The target is an LPXTG surface protein from Staphylococcus aureus, possibly just one domain of it: MQKLKRAKNAEIAKIEAIQPATTTKDDAKQAITTKANERKAAIAQTQDITAEEIAAANADVDNAVTQANSNIEAANSQNDVDQAKTTGETSIDQVTQQLIKKQLHVMKSQQF

The starting binder is an antibody Fv, with each chain numbered sequentially: VH: EVQLVESGGGLVQPGGSLRLSCAASGFTFSKFYMSWVRQAPGKGLEWVSLISSKGSRIYYADSVKGRFTISRDNSKNTLYLQMNSLRAEDTAVYYCARVRKLILYYIIDVWGQGTLVTVSS VL: DIQMTQSPSSLSASVGDRVTITCQASQDIYSNLNWYQQKPGKAPKLLIYDADTLRTGVPSRFSGSGSGTDFTFTISSLQPEDIATYYCQQGNSLPLTFGQGTKVEIK

Here is the predicted structure of the unmutated complex.
Amino acid sequence: MQKLKRAKNAEIAKIEAIQPATTTKDDAKQAITTKANERKAAIAQTQDITAEEIAAANADVDNAVTQANSNIEAANSQNDVDQAKTTGETSIDQVTQQLIKKQLHVMKSQQF
Amino acid sequence: EVQLVESGGGLVQPGGSLRLSCAASGFTFSKFYMSWVRQAPGKGLEWVSLISSKGSRIYYADSVKGRFTISRDNSKNTLYLQMNSLRAEDTAVYYCARVRKLILYYIIDVWGQGTLVTVSS
Amino acid sequence: DIQMTQSPSSLSASVGDRVTITCQASQDIYSNLNWYQQKPGKAPKLLIYDADTLRTGVPSRFSGSGSGTDFTFTISSLQPEDIATYYCQQGNSLPLTFGQGTKVEIK
């Protein structure tokens, strides 16, 4: 009796530990997509940047999403999923931060 | 000279209404986001509302949502705040504020001198 | 919502002293932080934007530093005209939020 229950529980624990849950990776990818869409919307609404700059920034966001999703899919633990998500979110944030720095540079040159 | 001049403050009873105006001069009003920021007597600064340069995007602090309405008339270089259902905790100096909106960064770069709203029985 | 915690609430210092005010954001705001000076009975005035950049005409004794969540405002040599309340304000996201303020007085 106890021998069979122990074997079943050990098998269940082994299965649960192998890979992050699909929902966890899907949730991380969804968070990346949500942030990317928010940042693209912010870029599209901005005045005083060129269509070329908008296109380049949107491409940088797309590249960050592709890299983040690849890293999330390759993850083998919950900690690695969390780290891949955070790194991806930071990469997306940096695209808009670079544009903010350009806008601030223009403001300073106009004696703001 | 860039100027923002608020008016319309005064004494009002709880549940009453008041309309604030802010006359802008010395800059192209229609190019800037505008905001109301308030300060209760002896207290800190609290953001109230923000309106985009064309008036198409409007935002409120939770504490005033549903009771206050921000608007602008770009042909008159004037910002407004309609305040309804006033409460004692709305008592404050109300500042008109000019906002530079960058992509995801807001800078309040010009303030008016404020108009006092007192809500008291 | 992003909470801004400012310290100290008040301070008293002598003319010529170095004054330091700190501000902490509840989440990463990059360098999207502004500092305002409000003299008694007056409207606030923008001193510093982008955490460390002085607005044109602001005296060089004022400075700011920091990024992420931890920010510092410094007056290198306090002057009598610097009696004011100083506020940090995050401009990163709505609702815009201010620190509680630091009242600076002369001994």
């Amino acid at each position: 009796m106890q021998k069979l229950k122990r074997a079943k529980n050990a098998e269940i624990a082994k299965i649960e530990a192998i890979q992050p849950a699909t929902t966890t990776k899907d949730d991380a990818k969804q968070a990346i997509t949500t942030k990317a869409n928010e940042r693209k919307a912010a870029i599209a609404q901005t005045q005083d940047i060129t269509a070329e700059e908008i296109a380049a920034a949107n491409a940088d966001v797309d590249n960050a999403v592709t890299q983040a999703n690849s890293n999330i899919e390759a993850a083998n633990s919950q900690n690695d999923v969390d780290q891949a998500k955070t790194t991806g979110e930071t990469s997306i944030d940096q695209v808009t931060q670079q544009l903010i720095k350009k806008q601030l540079h223009v403001m300073k040159s106009q004696q703001f | 000279e860039v100027q923002l001049v608020e008016s319309g403050g005064g004494l009002v009873q709880p549940g009453g209404s008041l309309r604030l105006s802010c006359a802008a001069s010395g800059f192209t009003f229609s190019k800037f986001y505008m905001s109301w920021v308030r300060q209760a007597p002896g207290k800190g600064l609290e953001w109230v509302s923000l309106i985009s340069s064309k008036g198409s995007r409007i935002y409120y602090a939770d504490s005033v949502k549903g009771r206050f309405t921000i608007s602008r008339d770009n042909s008159k270089n004037t910002l407004y705040l309609q305040m309804n259902s006033l409460r004692a905790e709305d008592t404050a100096v109300y500042y008109c504020a000019r906002v530079r909106k960058l992509i995801l960064y807001y800078i309040i770069d010009v303030w008016g001198q404020g108009t006092l709203v007192t809500v008291s029985s | 919502d992003i909470q801004m915690t400012q310290s100290p609430s008040s301070l008293s210092a002598s003319v010529g002293d170095r004054v330091t005010i700190t501000c902490q954001a509840s989440q990463d705001i990059y360098s999207n932080l502004n500092w305002y000076q409000q003299k008694p009975g007056k409207a606030p005035k923008l001193l510093i934007y982008d955490a460390d950049t002085l607005r044109t005409g602001v005296p060089s004794r004022f400075s700011g530093s920091g990024s992420g969540t931890d920010f510092t405002f410094t007056i290198s040599s306090l002057q009598p005209e610097d009696i004011a309340t100083y506020y940090c304000q995050q401009g990163n996201s709505l609702p815009l939020t201010f620190g509680q303020g630091t009242k600076v007085e002369i001994k």

The site is mostly helical. Heavy CDR-H3 lies against the target's Ala42, Leu99, Ile100, Leu104 and Met107, and both chains meet its Phe112. Polar target residues flank this hydrophobic surface: Gln45 and Gln47 near the heavy chain, and Asp93, Gln97 and Lys101 near the light. Below, binder residues are marked heavy or light, and unmarked residues belong to the target. Every structure and outcome here is computed, with nothing measured in a lab.

Introduce heavy R100I + I103V and what you get is no shift in predicted binding. Heavy Ile100 touches Met107 and Phe112 just as the arginine does, suggesting that this contact needs no charge. Heavy Val103 trades packing against Thr46 and Gln103 for Ile43 and Ile100. The starting sequence remains the working design.

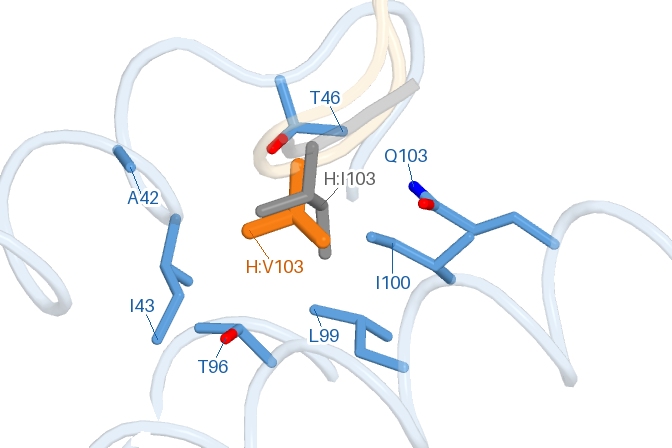
Heavy I103V near Ala42, Ile43, Thr96 and Leu99, with the old side chain gray, the new one orange and target residues blue. The close-ups each come from a single predicted structure, whose polar contacts are dashed; some don't hold up in repeat predictions, and the text doesn't count them.

Once heavy S53L + L102G and light Y49R + R55G are introduced, the antibody is predicted to bind far more weakly. The model cannot place it reliably, so there are no new contacts to read. The glycines remove side chains that rest on Gln103, Leu104, Met107 and Phe112, and light Arg49 puts a charge where a ring meets hydrophobic surface. Any of these could contribute.

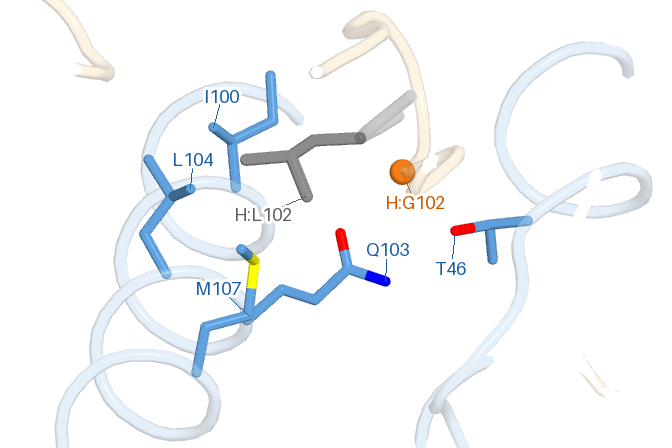
Heavy L102G, shown with Gln103, Leu104 and Met107.

Heavy R57L + R100W + I103W with light T53Y is a large predicted regression from the working design. Heavy Trp100 and light Tyr53 keep their predecessors' partners, while heavy Leu57 loses Gln45. Heavy Trp103 reaches toward Ile49, Glu53 and Ala57, and neighboring heavy Leu104 leaves Arg39, Ala42 and Thr96. The bulky indole may be displacing the loop.

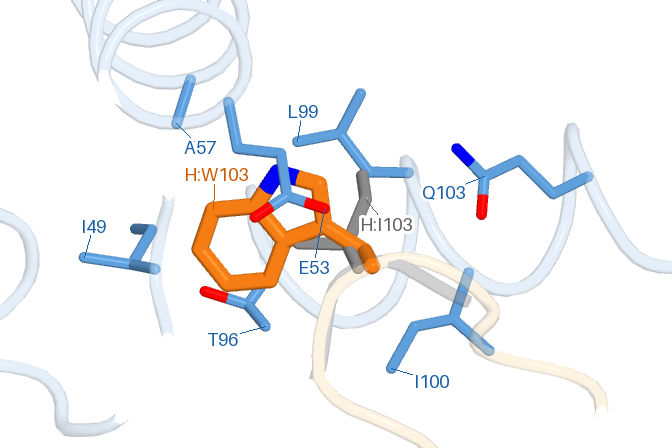
Heavy I103W near Ile49, Glu53, Ala57 and Leu99, with the old binder laid onto the new pose.

Introduce light S31D + R55K and you get an improvement in predicted binding. At light position 31, a hydrogen bond to Lys101 becomes a salt bridge, a plausible source of the gain. Light Lys55 still lies against Phe112, although light Leu46 and Thr56 each lose a contact with it. Both substitutions enter the working design.

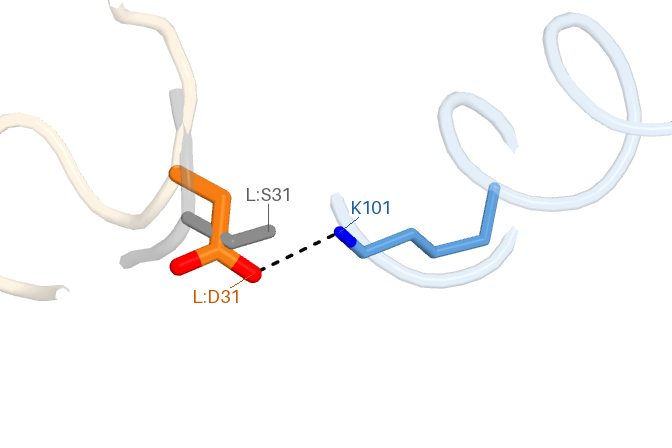
Light S31D beside Lys101.

With heavy I103V + Y105S, the antibody becomes a much weaker binder in the model. Heavy Tyr105 covers Ile100 and Leu104, whereas the small, polar serine makes no lasting contact. New hydrogen bonds to Gln45 and Gln47 appear, but apparently do not compensate. Since the valine was tolerated earlier, the missing ring is the likelier cause.

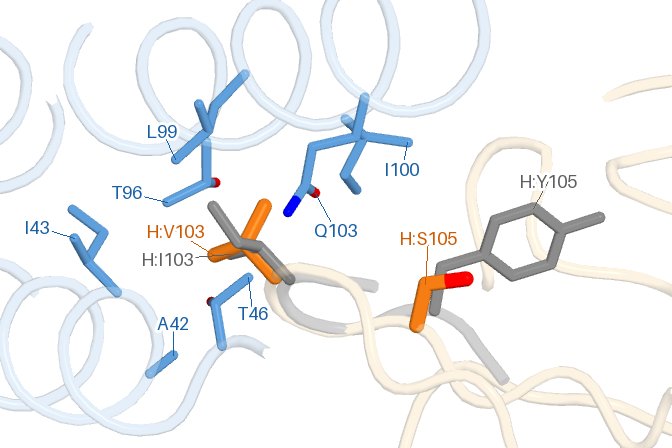
Heavy I103V + Y105S, shown with Ile43, Thr96, Leu99 and Ile100.

Heavy Y33H with light Y30E + Y49V + L54R is a computed step back from the working design. Light Glu30 forms a salt bridge with Arg39 but also sits close to Asp93, where like charges repel. Light Val49 keeps Leu104 and Phe112 with a smaller side chain, light Arg54 gains a backbone hydrogen bond to Lys108, and heavy His33 has no stable partner. The heavy chain also loses contacts with Gln45, Gln47 and Gln103, so the cost is hard to assign.

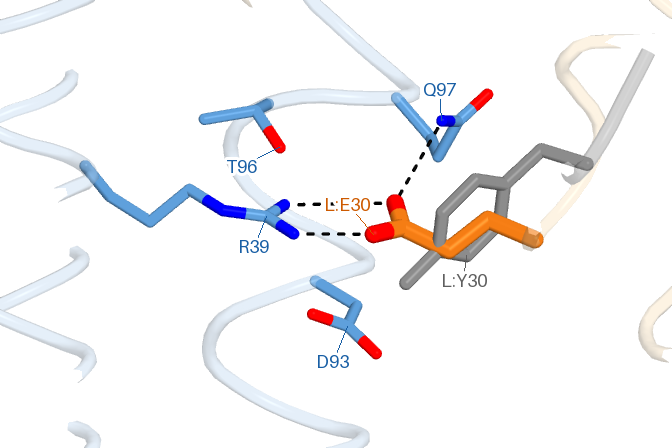
Light Y30E among Arg39, Asp93 and Gln97.

Introduce heavy R100T + D109P and predicted binding declines. The short heavy Thr100 reaches Met107 but not Phe112. Heavy Pro109 retains Phe112, while light Lys55 loses it. A looser hold on that ring may be responsible, as may proline's restriction of the loop backbone.

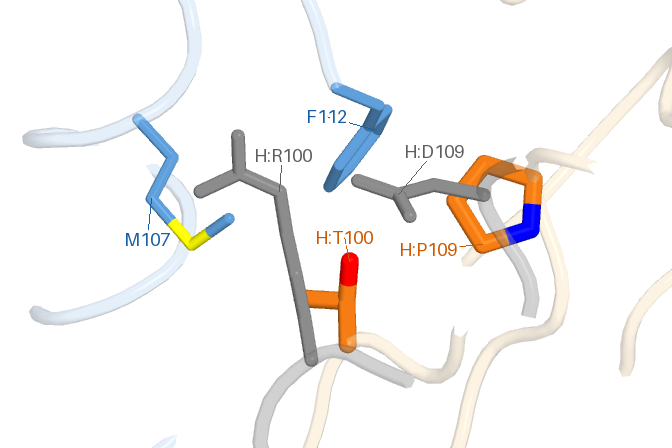
Heavy R100T + D109P beside Met107 and Phe112.

Once heavy D109I and light Y49L are in place, the antibody is expected to be a weaker binder. Heavy Ile109 and Arg100 both lose Phe112, and light Leu49 only grazes Leu104, Met107 and Phe112. Hydrophobicity alone seems insufficient here: the side chains must also reach the surface.

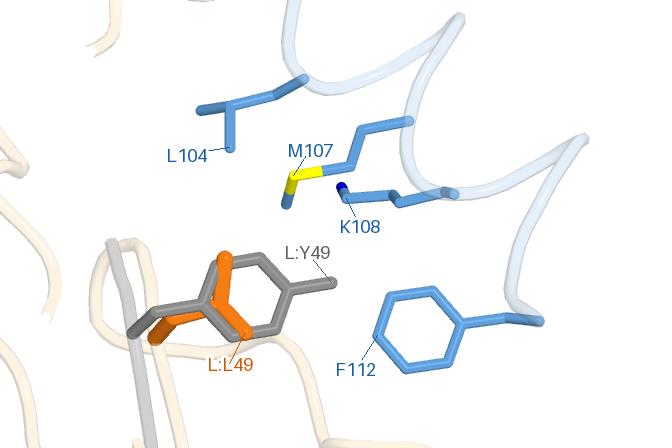
Light Y49L, shown with Leu104, Met107 and Phe112.

Heavy L102M with light Y49F falls far behind the working design in the prediction. Heavy Met102 exchanges Met107 for Ile100, and light Phe49 exchanges Phe112 for Met107 and Lys108. Both substitutions look conservative, and these shifts do not fully explain so large a loss.

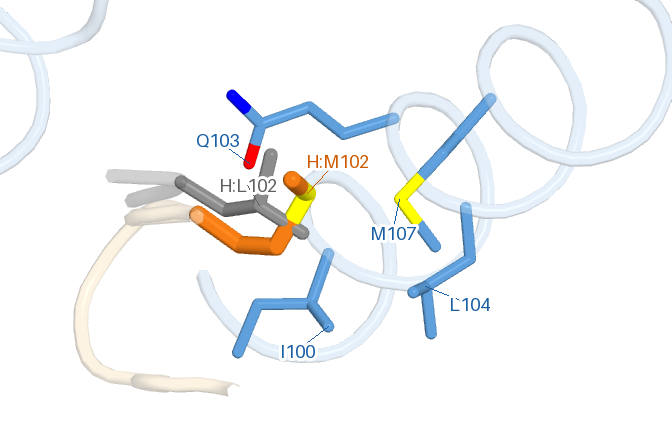
Heavy L102M near Ile100, Gln103, Leu104 and Met107.

Introduce heavy F32Y + I103V and the result is better predicted binding. Heavy Tyr32 rests against Gln47, where the phenylalanine has no steady contact, and heavy Lys101 gains a backbone hydrogen bond with the same residue. Heavy Val103 nestles among Ala42, Ile43, Thr96, Leu99 and Ile100, its backbone hydrogen bond moving from Gln103 to Thr46. The pair may seat the heavy chain more closely on the Thr46–Gln47 loop, and both are carried forward.

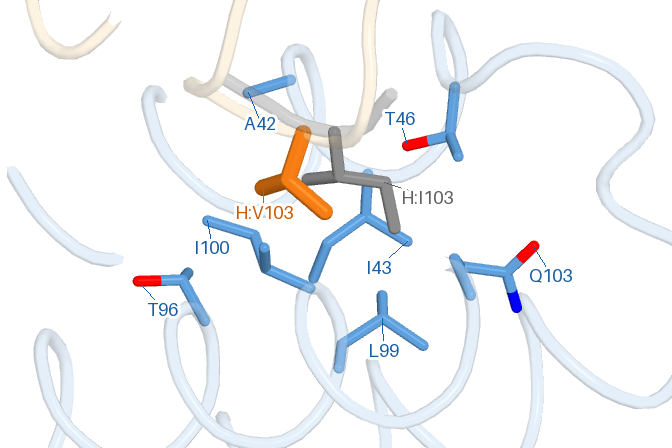
Heavy I103V among Ala42, Ile43, Thr46, Leu99 and Ile100.

Once heavy Y105F and light K55F are introduced, the modelled antibody binds more weakly. Heavy Phe105 preserves the packing on Ile100 and Leu104. Light Phe55, however, leaves Phe112 and only brushes Gln111, while heavy Arg100 and light Tyr49 lose Phe112 too. That wider disruption is a plausible cause, though the missing tyrosine hydroxyl may also matter.

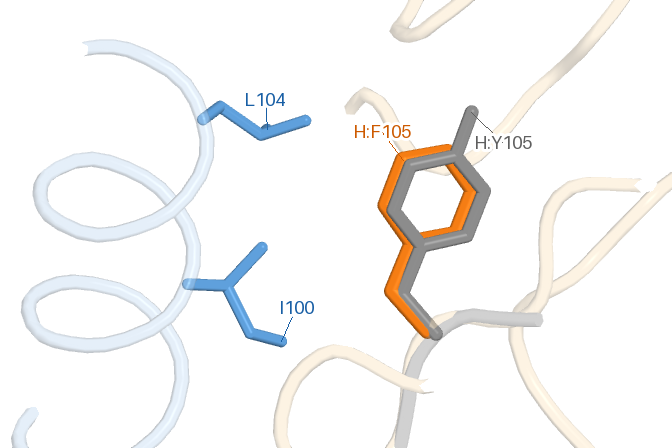
Heavy Y105F beside Ile100 and Leu104.

Heavy Y33I + Y105W is a large computed regression from the working design. Heavy Ile33 cannot replace the tyrosine's hydrogen bond to Gln45, and heavy Trp105 shifts from Leu104 toward Gln97 while keeping Ile100. The recently gained contacts with Thr46 and Gln47 disappear, so both the polar loop and the hydrophobic surface seem less well held.

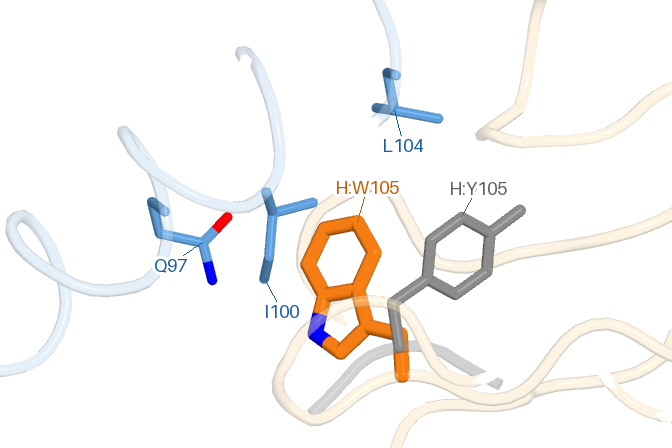
Heavy Y105W near Gln97, Ile100 and Leu104.

Introduce heavy Y33W + R57T + R100I with light N32L and predicted binding improves. Two positions swap roles at Gln45: heavy Trp33 now packs against it, and heavy Thr57 supplies the hydrogen bond. Heavy Ile100 adds Gln47 to its contacts with Met107 and Phe112. Light Leu32 settles against the target's Ile100, a hydrophobic partner that the asparagine scarcely reaches. The gain may be shared, and all four join the working design.

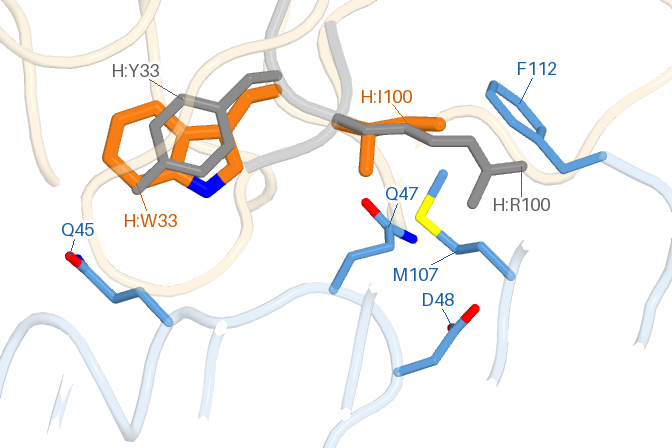
Heavy R100I + Y33W, shown with Gln45, Gln47, Met107 and Phe112.

With light Y30R + Y49S, the antibody becomes a far weaker predicted binder. Light Arg30 keeps Gln97, but light Ser49 loses Leu104 and touches only Phe112. Heavy-chain contacts with Gln45 and Gln47 also drop away, suggesting that removing these two rings unsettles distant parts of the interface.

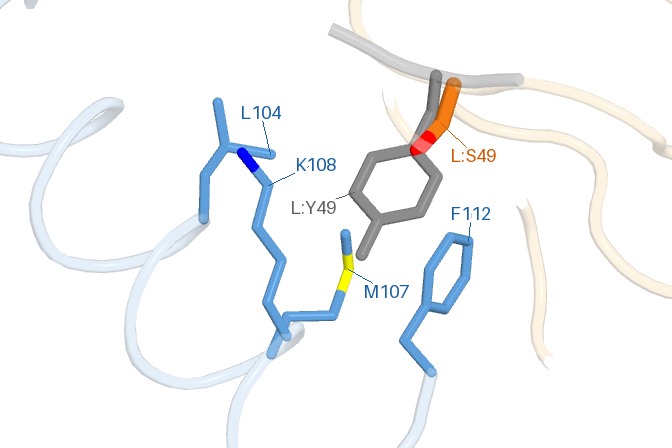
Light Y49S near Leu104, Met107 and Phe112.

Heavy L104I + Y106S with light K55Q + L94I shows no predicted change from the working design. Heavy position 106 and light position 94 make no lasting target contact before or after. Heavy Ile104 keeps Arg39 but loses Ala42, and light Gln55, heavy Ile100 and heavy Asp109 all lose Phe112. A new hydrogen bond from heavy Trp33 to the Gln45 backbone may offset this, but the contacts leave the tie largely unexplained. None of the four is kept.

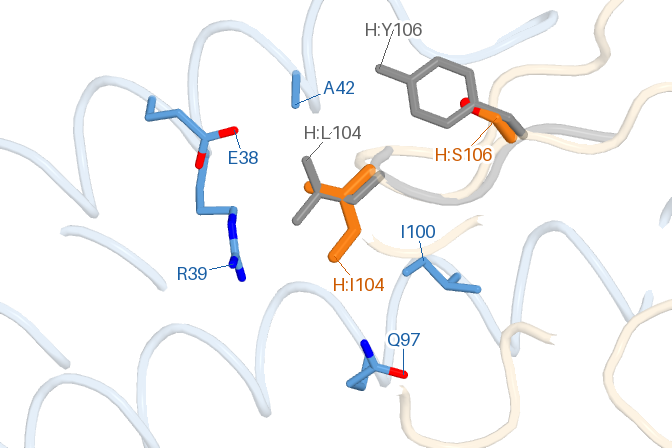
Heavy L104I + Y106S, shown with Arg39, Ala42, Gln97 and Ile100.

Introduce heavy Y32Q + V103Y and what you get is a steep decline in predicted binding. Heavy Gln32 replaces ring packing on Gln47 with a hydrogen bond, and heavy Ile100 loses that residue. Heavy Tyr103 leaves Ala42 and Thr96 and extends toward Ile49. As with tryptophan, a large ring seems a poor fit for this recess.

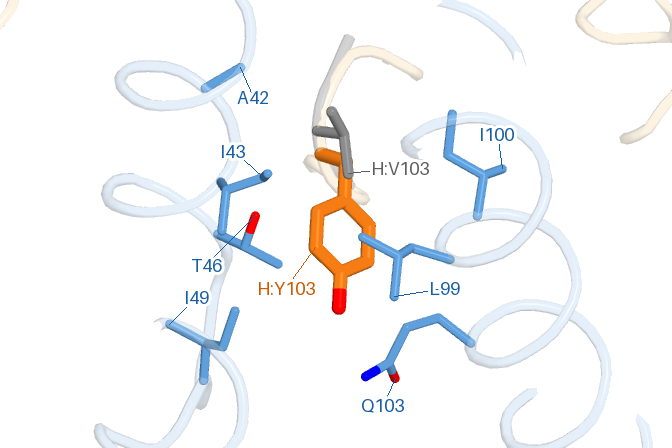
Heavy V103Y among Ala42, Ile43, Ile49 and Leu99.

The best design carries heavy F32Y + Y33W + R57T + R100I + I103V and light S31D + N32L + R55K. Its interface is modelled with confidence, and it is predicted to bind far better than the start: VH: EVQLVESGGGLVQPGGSLRLSCAASGFTFSKYWMSWVRQAPGKGLEWVSLISSKGSTIYYADSVKGRFTISRDNSKNTLYLQMNSLRAEDTAVYYCARVIKLVLYYIIDVWGQGTLVTVSS VL: DIQMTQSPSSLSASVGDRVTITCQASQDIYDLLNWYQQKPGKAPKLLIYDADTLKTGVPSRFSGSGSGTDFTFTISSLQPEDIATYYCQQGNSLPLTFGQGTKVEIK

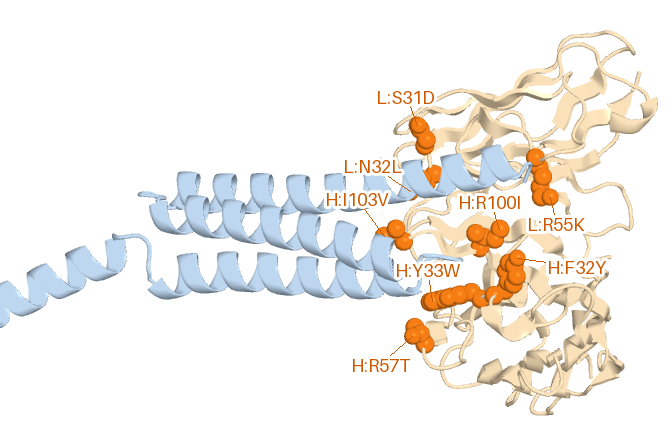
The final complex, with the target pale blue, the binder pale orange and side chains that differ from the start as orange spheres.

The predictions favor a closely fitted hydrophobic center: a compact branched residue at heavy 103, leucine at heavy 102 and light 32, and tyrosine at heavy 105 and light 49 over the target's Ile100 and Leu104. Every design that replaces either tyrosine or heavy Leu102 fares worse, though each includes other substitutions. Around Met107 and Phe112, the preferred designs have isoleucine at heavy 100, aspartate at heavy 109 and lysine at light 55.

At the edges, the predictions favor aromatic rings at heavy 32 and 33 against Gln47 and Gln45, with a small hydrogen-bonding residue at heavy 57. Aspartate at light 31 accompanies a gain, although its salt bridge to Lys101 is not among the final contacts. They argue against large rings at heavy 103, against stripping side chains from the center and, more tentatively, against a negative charge beside Asp93.